Substitutions in a minibinder against a Daphnia globin

The starting design is a helical minibinder of 78 residues that sits against a globin domain-containing protein from Daphnia.

Target sequence: MSHTSPNGSQLLEDLQREQPETIASSDDNPIDPVTGLSQRERDYIQQSWHHVRQDLKAAGLGFFQAFFKAHPDYQLKFKKFADVPADQLADNKSFLVHAMSVMNAVTMVVDSLDDIPKLVNELKNLGKNHGRHNIKTENFRNLTVVLVAFLESALGSQLFPEDVKQSWIKALDVVVGVVATGLPQPSPDDDAGSAM

Starting design: KYEIFKELIEFVKENGGDSDSQDLVQFLFVLIPFNDKELEEIVEDFKKDFLNGDYPYLEFPASGVVDMTTEEFLKEVQ

A model of the two together, with the target as the first chain:
Amino acid sequence: MSHTSPNGSQLLEDLQREQPETIASSDDNPIDPVTGLSQRERDYIQQSWHHVRQDLKAAGLGFFQAFFKAHPDYQLKFKKFADVPADQLADNKSFLVHAMSVMNAVTMVVDSLDDIPKLVNELKNLGKNHGRHNIKTENFRNLTVVLVAFLESALGSQLFPEDVKQSWIKALDVVVGVVATGLPQPSPDDDAGSAM
Amino acid sequence: KYEIFKELIEFVKENGGDSDSQDLVQFLFVLIPFNDKELEEIVEDFKKDFLNGDYPYLEFPASGVVDMTTEEFLKEVQ
């Protein structure tokens, strides 16, 4: 029987009771009840990102070159590098700082997979902060699709096999769903993801 | 690299900015992977924009929450 923890509110009540009947859980592959991510899935994400974080500047450059190739109109939104050709982005400091900002957000997600209450709170704040810029759930989803494709290309099949790829897709779907809960109340039928 | 970050924080304070804002701390955190030569260029551009009434760290919406002060940031990069 897998060990099932209640939500954050219920968990606090359980801990406060400090009950002597703490049931030993299976240590096989526990599943986080809030995100649905198994320990193996979280490990896969952390291990694959470890390779990427060895040079986050290069990763950020490569990711945004792929992102602007897939979504050329998004580059036009950045005044300081709107007209910079793709082969010159590596020399634009404003672009590199922005690319690093996104890489830092992904790193925060990866590093917080061991502390889900913290992750959820930070993702809600991320959504809240982006509401000021008229960013919608679809924009985050488009970013995550390109991120997965980028990781697959950058890491190759040895470091990013199908089970690692599916772990990222699952985690990023949860991320988009939680970020969406932090956006100002947009449309009632906005796609907030299954994690809601 | 510590000295460059310290210089930037002091510049913001000396020029009427909020040296302890979460927006500034988030911007500093983004800069950690850059080497000293890159940081000098980034800081020079920051100072130019800041003196012109542009607030560069307000143009980078939070893309991760950093829960620390600038003093704690400097301690971490030291």

Binder residues F27, V30 and L31 in helix 2, F34 in the following loop, I42 in helix 3 and F60 in helix 4 gather around V97, on a helix of the target. Binder P33 rests on target M100, while binder E38 and D49 form salt bridges with target K57 and K80, respectively.

All structures and effects described here come from computation, not from experiment. Each design is made from, and compared with, the best one so far, called the parent sequence.

Our calculations indicate that N35S/E59Q is roughly neutral toward complex formation. Binder position 35, in a loop, makes no lasting target contact before or after, and position 59 in helix 4 merely trades a slight touch on target K80 for one on H133. Neither substitution is kept.

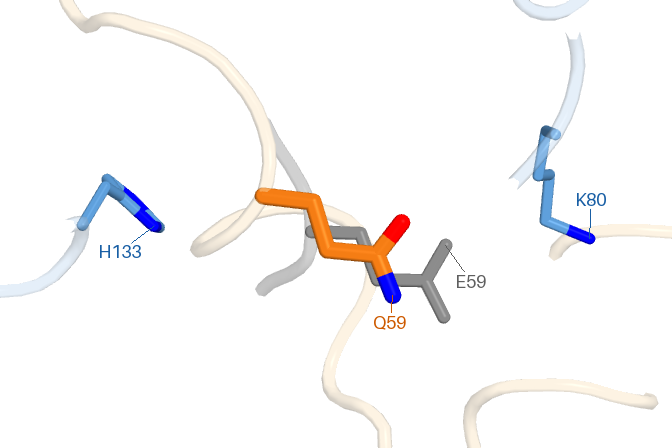
E59Q is shown with target K80 and H133, with the old side chain gray, the new one orange and target residues blue. These views use one predicted model apiece and draw its polar contacts as dashes; the text counts only contacts that most of the models share.

In the K48E variant, predicted recognition of the target is about equal to that of the parent sequence. The pose shifts, but neither side chain at this helix 3 position engages the target, which may be why reversing the charge matters so little. K48 stays.

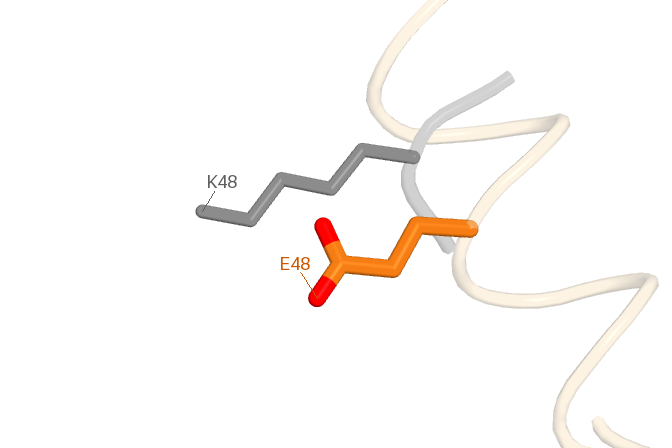
K48E is shown with no target residue near enough to draw.

Against the parent sequence, F60N wins on predicted affinity. The phenylalanine lies against target V97 and H98, whereas the asparagine only grazes target S101 in a shifted pose. Lost packing does not itself explain a gain, but a smaller, polar residue may let helix 4 settle more comfortably. This design becomes the parent sequence.

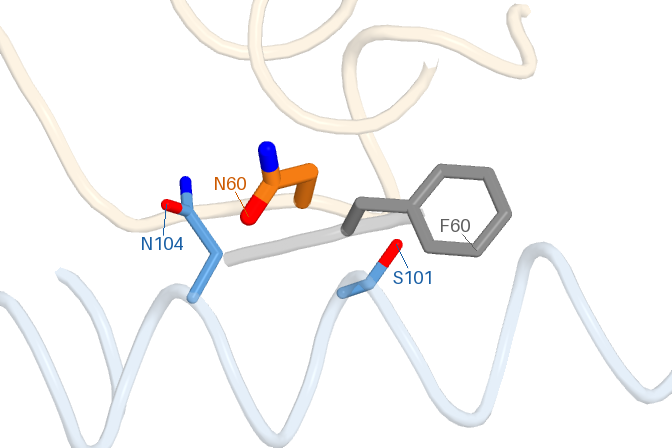
F60N is shown with target S101 and N104, the old binder laid onto the new pose.

F34R/S63V is predicted to make a far poorer binder, and the complex can no longer be modelled reliably. In the parent sequence, F34 nestles among target K57, L96, V97 and M100, while S63 only brushes target E122. A positive charge on a largely nonpolar patch, beside a lysine, is a plausible cause, although the two substitutions are not separated here. Both are dropped.

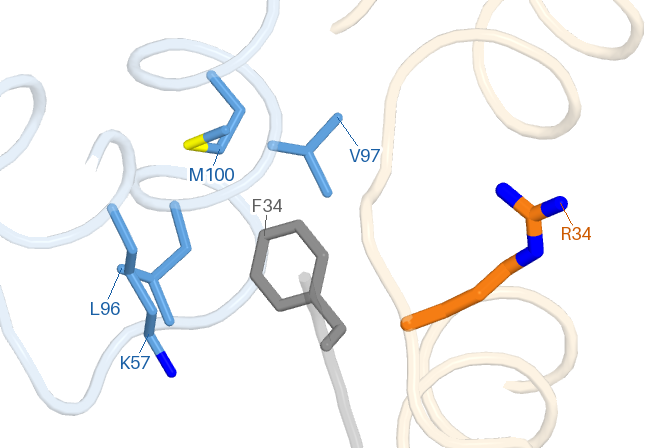
F34R is shown with target K57, L96, V97 and M100.

Variant I42F/N60F is computed to be strongly affinity-lowering, with no dependable placement on the target. Binder I42 fits against target K93 and V97, where a phenyl ring may be too bulky, and N60F restores the ring whose removal helped earlier. Either could contribute, and the parent sequence stands.

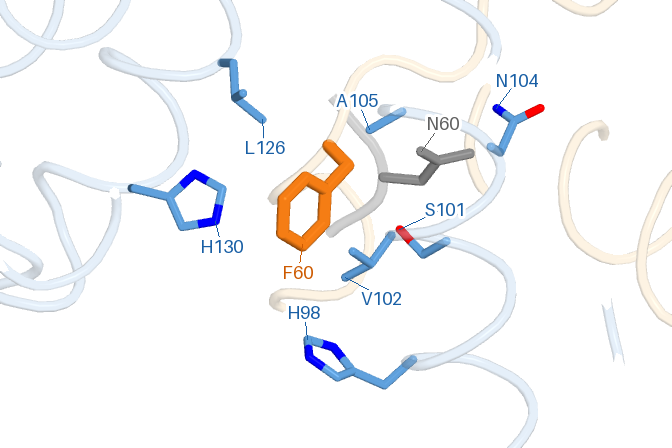
N60F is shown with target residues including H98, S101, V102 and H130.

Our calculations indicate that L58S/E59Q disfavors complex formation. Binder L58 in helix 4 has no persistent contact, whereas S58 grazes target R132. Binder E59 lightly touches target R132 and H133, and Q59 settles against H133. The added contact does not account for the loss, and the pair is set aside.

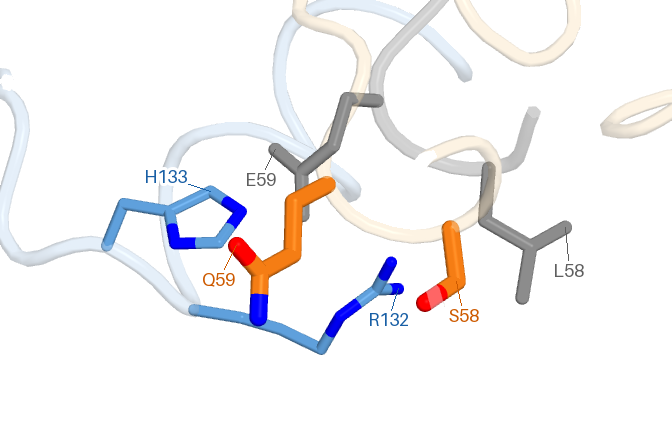
L58S and E59Q are shown with target R132 and H133.

In the E59F variant, predicted recognition is poorer than in the parent sequence. The glutamate's slight contacts with target R132 and H133 give way to an equally slight one with S101. The large ring apparently finds little to bury itself against, so it may offer nothing in return for the lost polar group. E59 is retained.

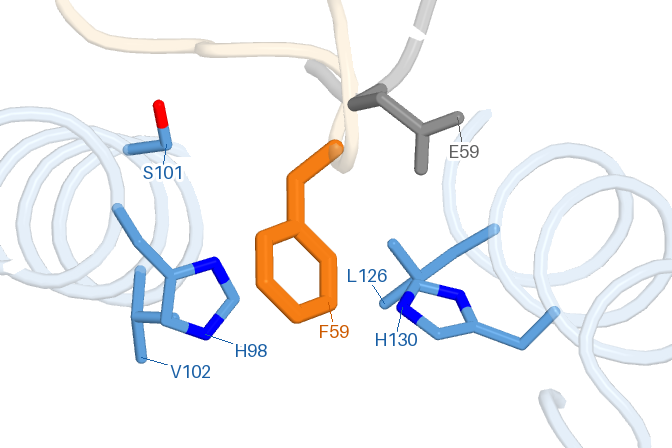
E59F is shown with target H98, S101, V102, L126 and H130, the old binder laid onto the new pose.

The P61E design roughly ties with the parent sequence on predicted affinity. The proline, in helix 4, only skims target L126 and H130. The glutamate lies against target H98, S101, V102 and H130, with a hydrogen bond to H130 and a backbone hydrogen bond to S101. The cost of partly burying a charge may cancel these gains, and the substitution is not kept.

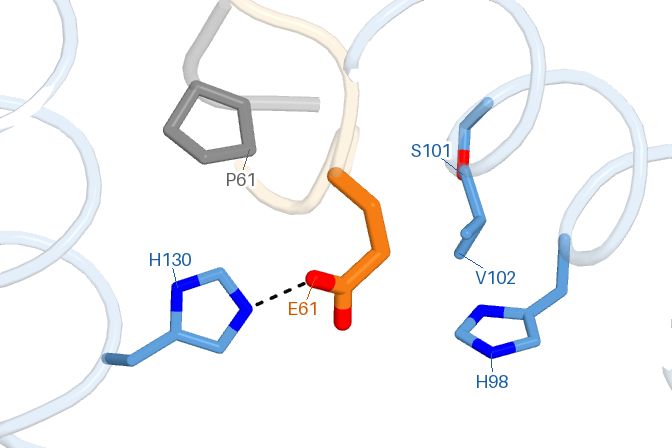
P61E is shown with target H98, S101, V102 and H130, the old binder laid onto the new pose.

L58N is predicted to leave the design a poorer binder. Like serine before it, asparagine brushes target R132 where leucine has no lasting partner, so the interface offers little explanation. Both designs with a polar residue here lose ground, suggesting that leucine supports the binder's own fold. L58 stays.

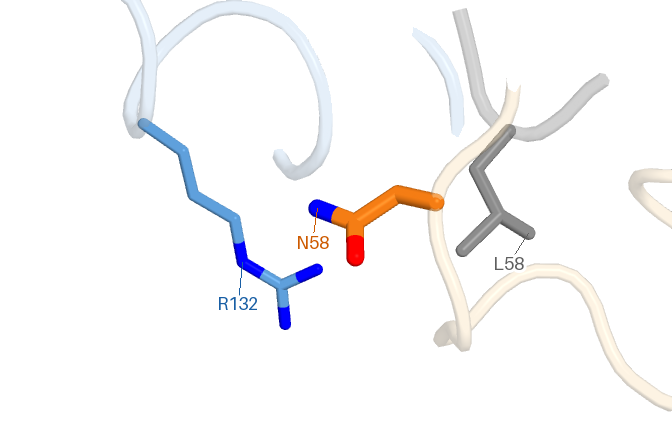
L58N is shown with target R132.

Variant F34Y is computed to be strongly affinity-lowering. The phenylalanine sits among target K57, L96, V97 and M100, but with tyrosine no reliable complex emerges. The only difference is a hydroxyl group, which suggests that this site has little room or tolerance for a polar addition, in keeping with the arginine design. F34 is retained.

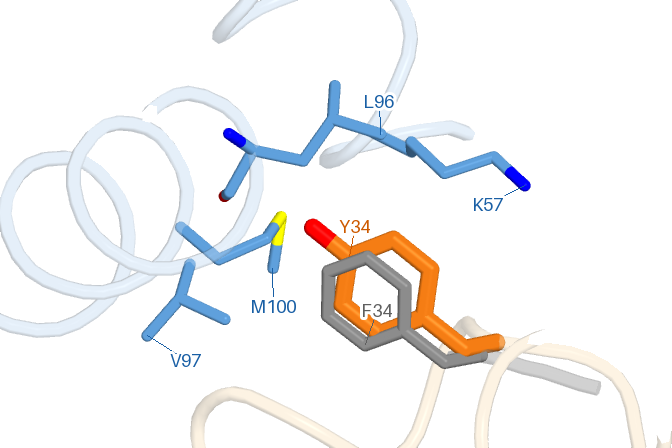
F34Y is shown with target K57, L96, V97 and M100.

Our calculations indicate that P56T/P61A favors complex formation. Binder T56 rests on target K80, which P56 does not engage, and A61 exchanges the proline's faint contacts with target L126 and H130 for a backbone hydrogen bond to S101. As the pose shifts, binder D54 gains a salt bridge to target K80, and binder Y57 meets target K93 and S94. In exchange, binder L31 and F34 lose their packing on target V97, as does binder E41 on target K93.

Proline lacks an amide hydrogen and restricts the backbone, so replacing both may free helix 4 to fit the target, though neither substitution can be credited alone. Both enter the parent sequence.

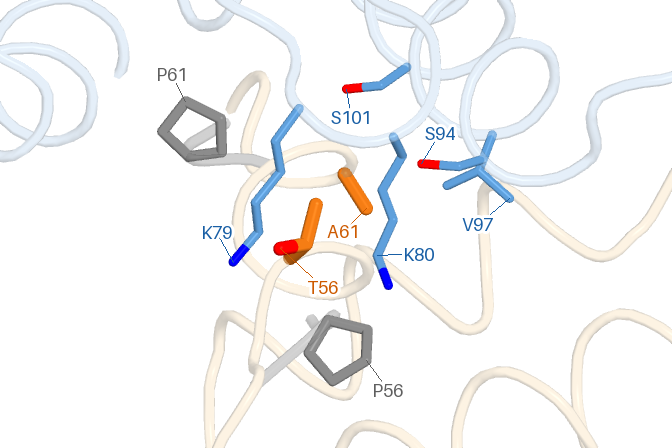
P56T and P61A are shown with target K79, K80, S94, V97 and S101, the old binder laid onto the new pose.

In the P33A variant, predicted recognition improves over the parent sequence. At the end of helix 2, alanine keeps the proline's contact with target M100 and adds a backbone hydrogen bond to target K57, while binder F34 regains target V97. A less constrained backbone probably helps the adjoining loop seat itself. P33A is carried forward.

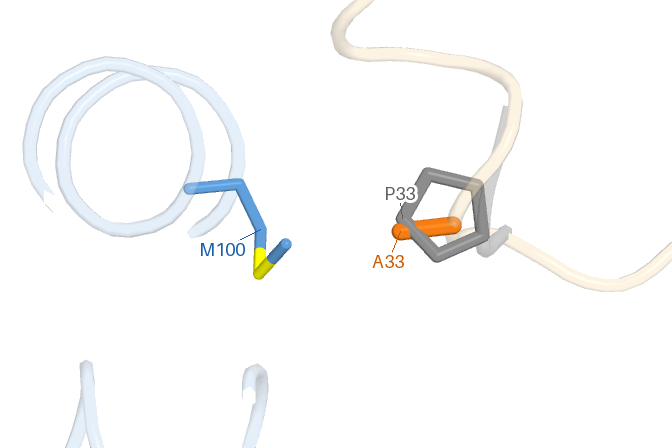
P33A is shown with target M100.

Against the parent sequence, E41I/Y57L loses on predicted affinity. In helix 3, isoleucine still touches target K93 but cannot form the glutamate's salt bridge. In helix 4, leucine keeps the tyrosine's contacts with target S94 and V97 but misses K93. Elsewhere, binder E38 gains a salt bridge to target K93, binder T56 reaches target K79, and the backbone hydrogen bond to target S101 passes from binder A61 to N60. These adjustments apparently fail to compensate, though the blame cannot be divided between the substitutions. Neither is kept.

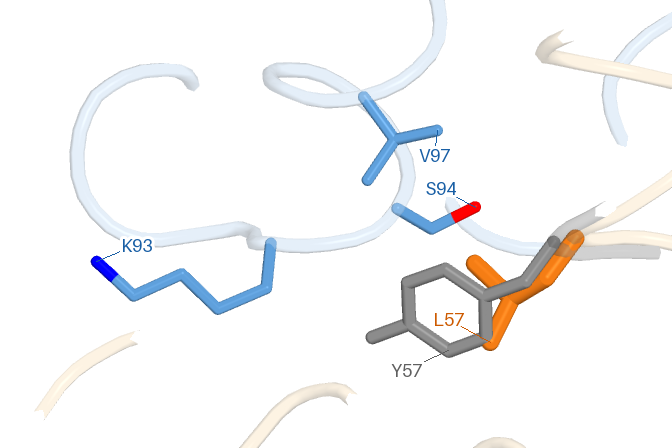
Y57L is shown with target K93, S94 and V97.

E38S is predicted to leave the design a far poorer binder, with no trustworthy bound arrangement. From helix 3, the glutamate forms a salt bridge with target K57 and lies against target K93. Serine is short and uncharged, so it likely cannot hold either lysine. E38 stays.

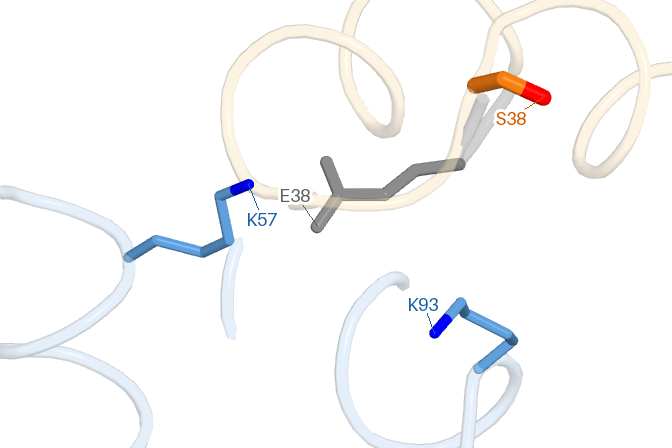
E38S is shown with target K57 and K93, the variant laid onto the earlier design's pose.

Variant E10D is computed to be roughly affinity-preserving. Neither acid at this helix 1 position engages the target, and shortening the side chain while keeping its charge seems to matter little. The parent sequence is unchanged.

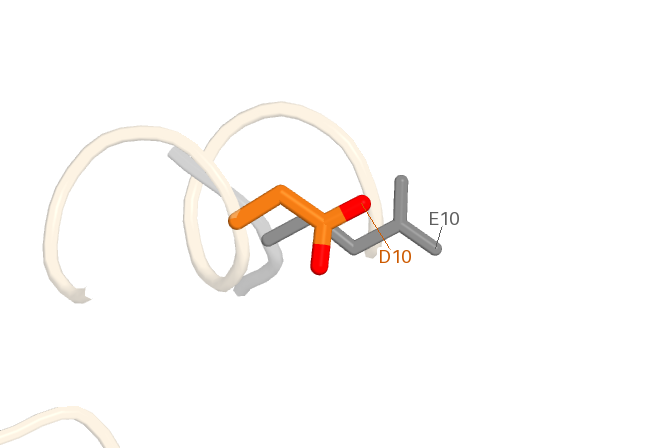
E10D is shown with no target residue near enough to draw.

Our calculations indicate that N60F on its own disfavors complex formation. In the current parent sequence, N60 hydrogen bonds to target S94, rests on H98 and makes a backbone hydrogen bond to it. Phenylalanine keeps the H98 interactions and spreads across target F78, K80, F81 and S94, but the hydrogen bond to S94 disappears, as does a salt bridge from binder D54 to target K79. Those polar interactions appear to be worth more than the extra packing. N60 is retained.

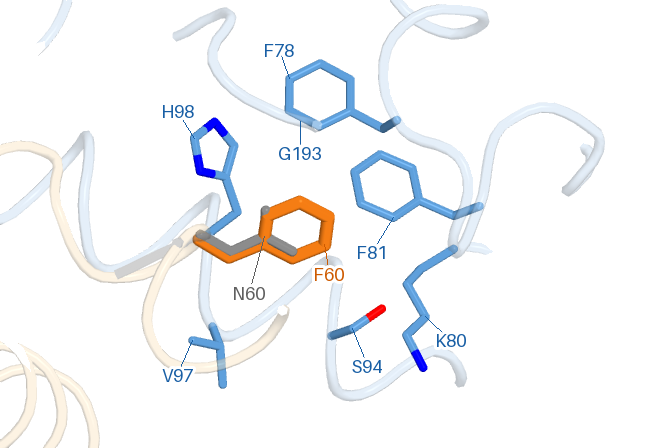
N60F is shown with target residues including F78, K80, F81, S94 and H98.

In the F27W variant, predicted recognition is far poorer than in the parent sequence. Phenylalanine sits against target V97, whereas the larger tryptophan only grazes it. Binder D23 gains a salt bridge to target R132, but binder D54 and T56 lose their hold on target K80, and binder Y57 loses target K93. The extra bulk in helix 2 may pry other parts of the interface apart. F27 stays.

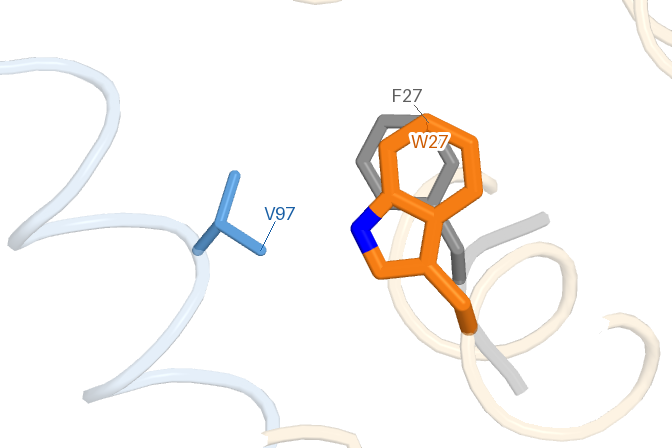
F27W is shown with target V97.

Against the parent sequence, D54Y loses heavily on predicted affinity, and the binder's placement becomes uncertain. The aspartate, in the loop before helix 4, forms salt bridges with both target K79 and K80. A bulky, neutral tyrosine cannot pair with those charges, which probably removes an anchor. The substitution is dropped.

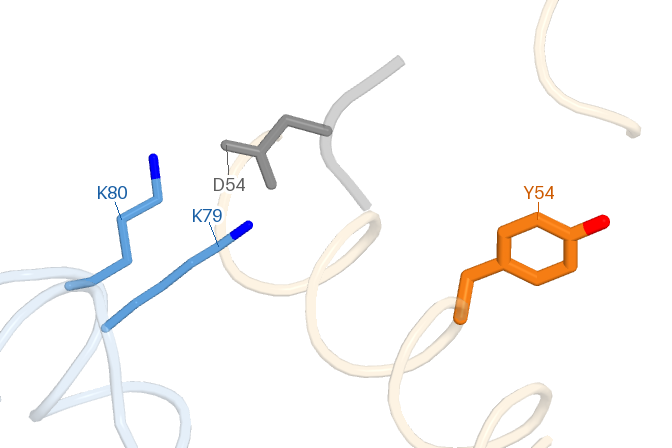
D54Y is shown with target K79 and K80, the variant laid onto the earlier design's pose.

The best design overall carries P33A/P56T/F60N/P61A. It is predicted to bind far better than the starting design, and its interface is modelled with confidence.

Final design: KYEIFKELIEFVKENGGDSDSQDLVQFLFVLIAFNDKELEEIVEDFKKDFLNGDYTYLENAASGVVDMTTEEFLKEVQ

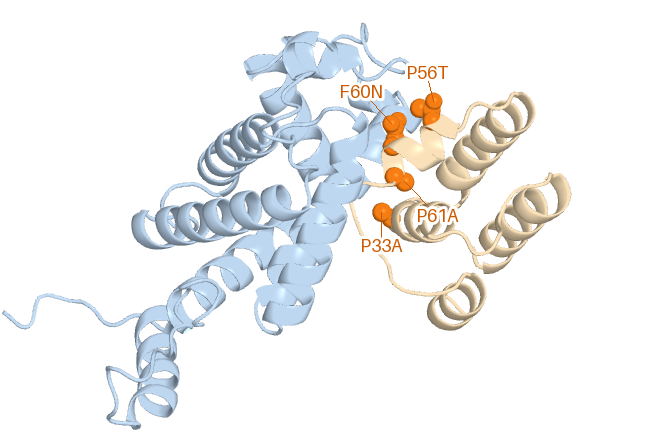
The final complex is shown with the target pale blue, the binder pale orange and the side chains that differ from the start as orange spheres.

For this target, the predictions favor a closely fitted nonpolar core around target L96, V97 and M100, supplied by binder F27, V30, F34 and I42, with Y57 alongside. Phenylalanine is preferred at positions 27 and 34, where even tryptophan and tyrosine, respectively, are costly. Around that core, they favor acidic side chains facing the target's lysines: binder E38 with target K57, E41 with K93, D49 with K80, and D54 with both K79 and K80. The evidence is clearest for E38 and D54, each tested alone.

They also favor small residues that permit hydrogen bonds: alanine at binder position 33, asparagine at 60, and alanine at 61 together with threonine at 56. The things to avoid are added bulk or polarity in the core, loss of the anchoring acids, phenylalanine at 59 or 60, and a small polar residue in place of L58.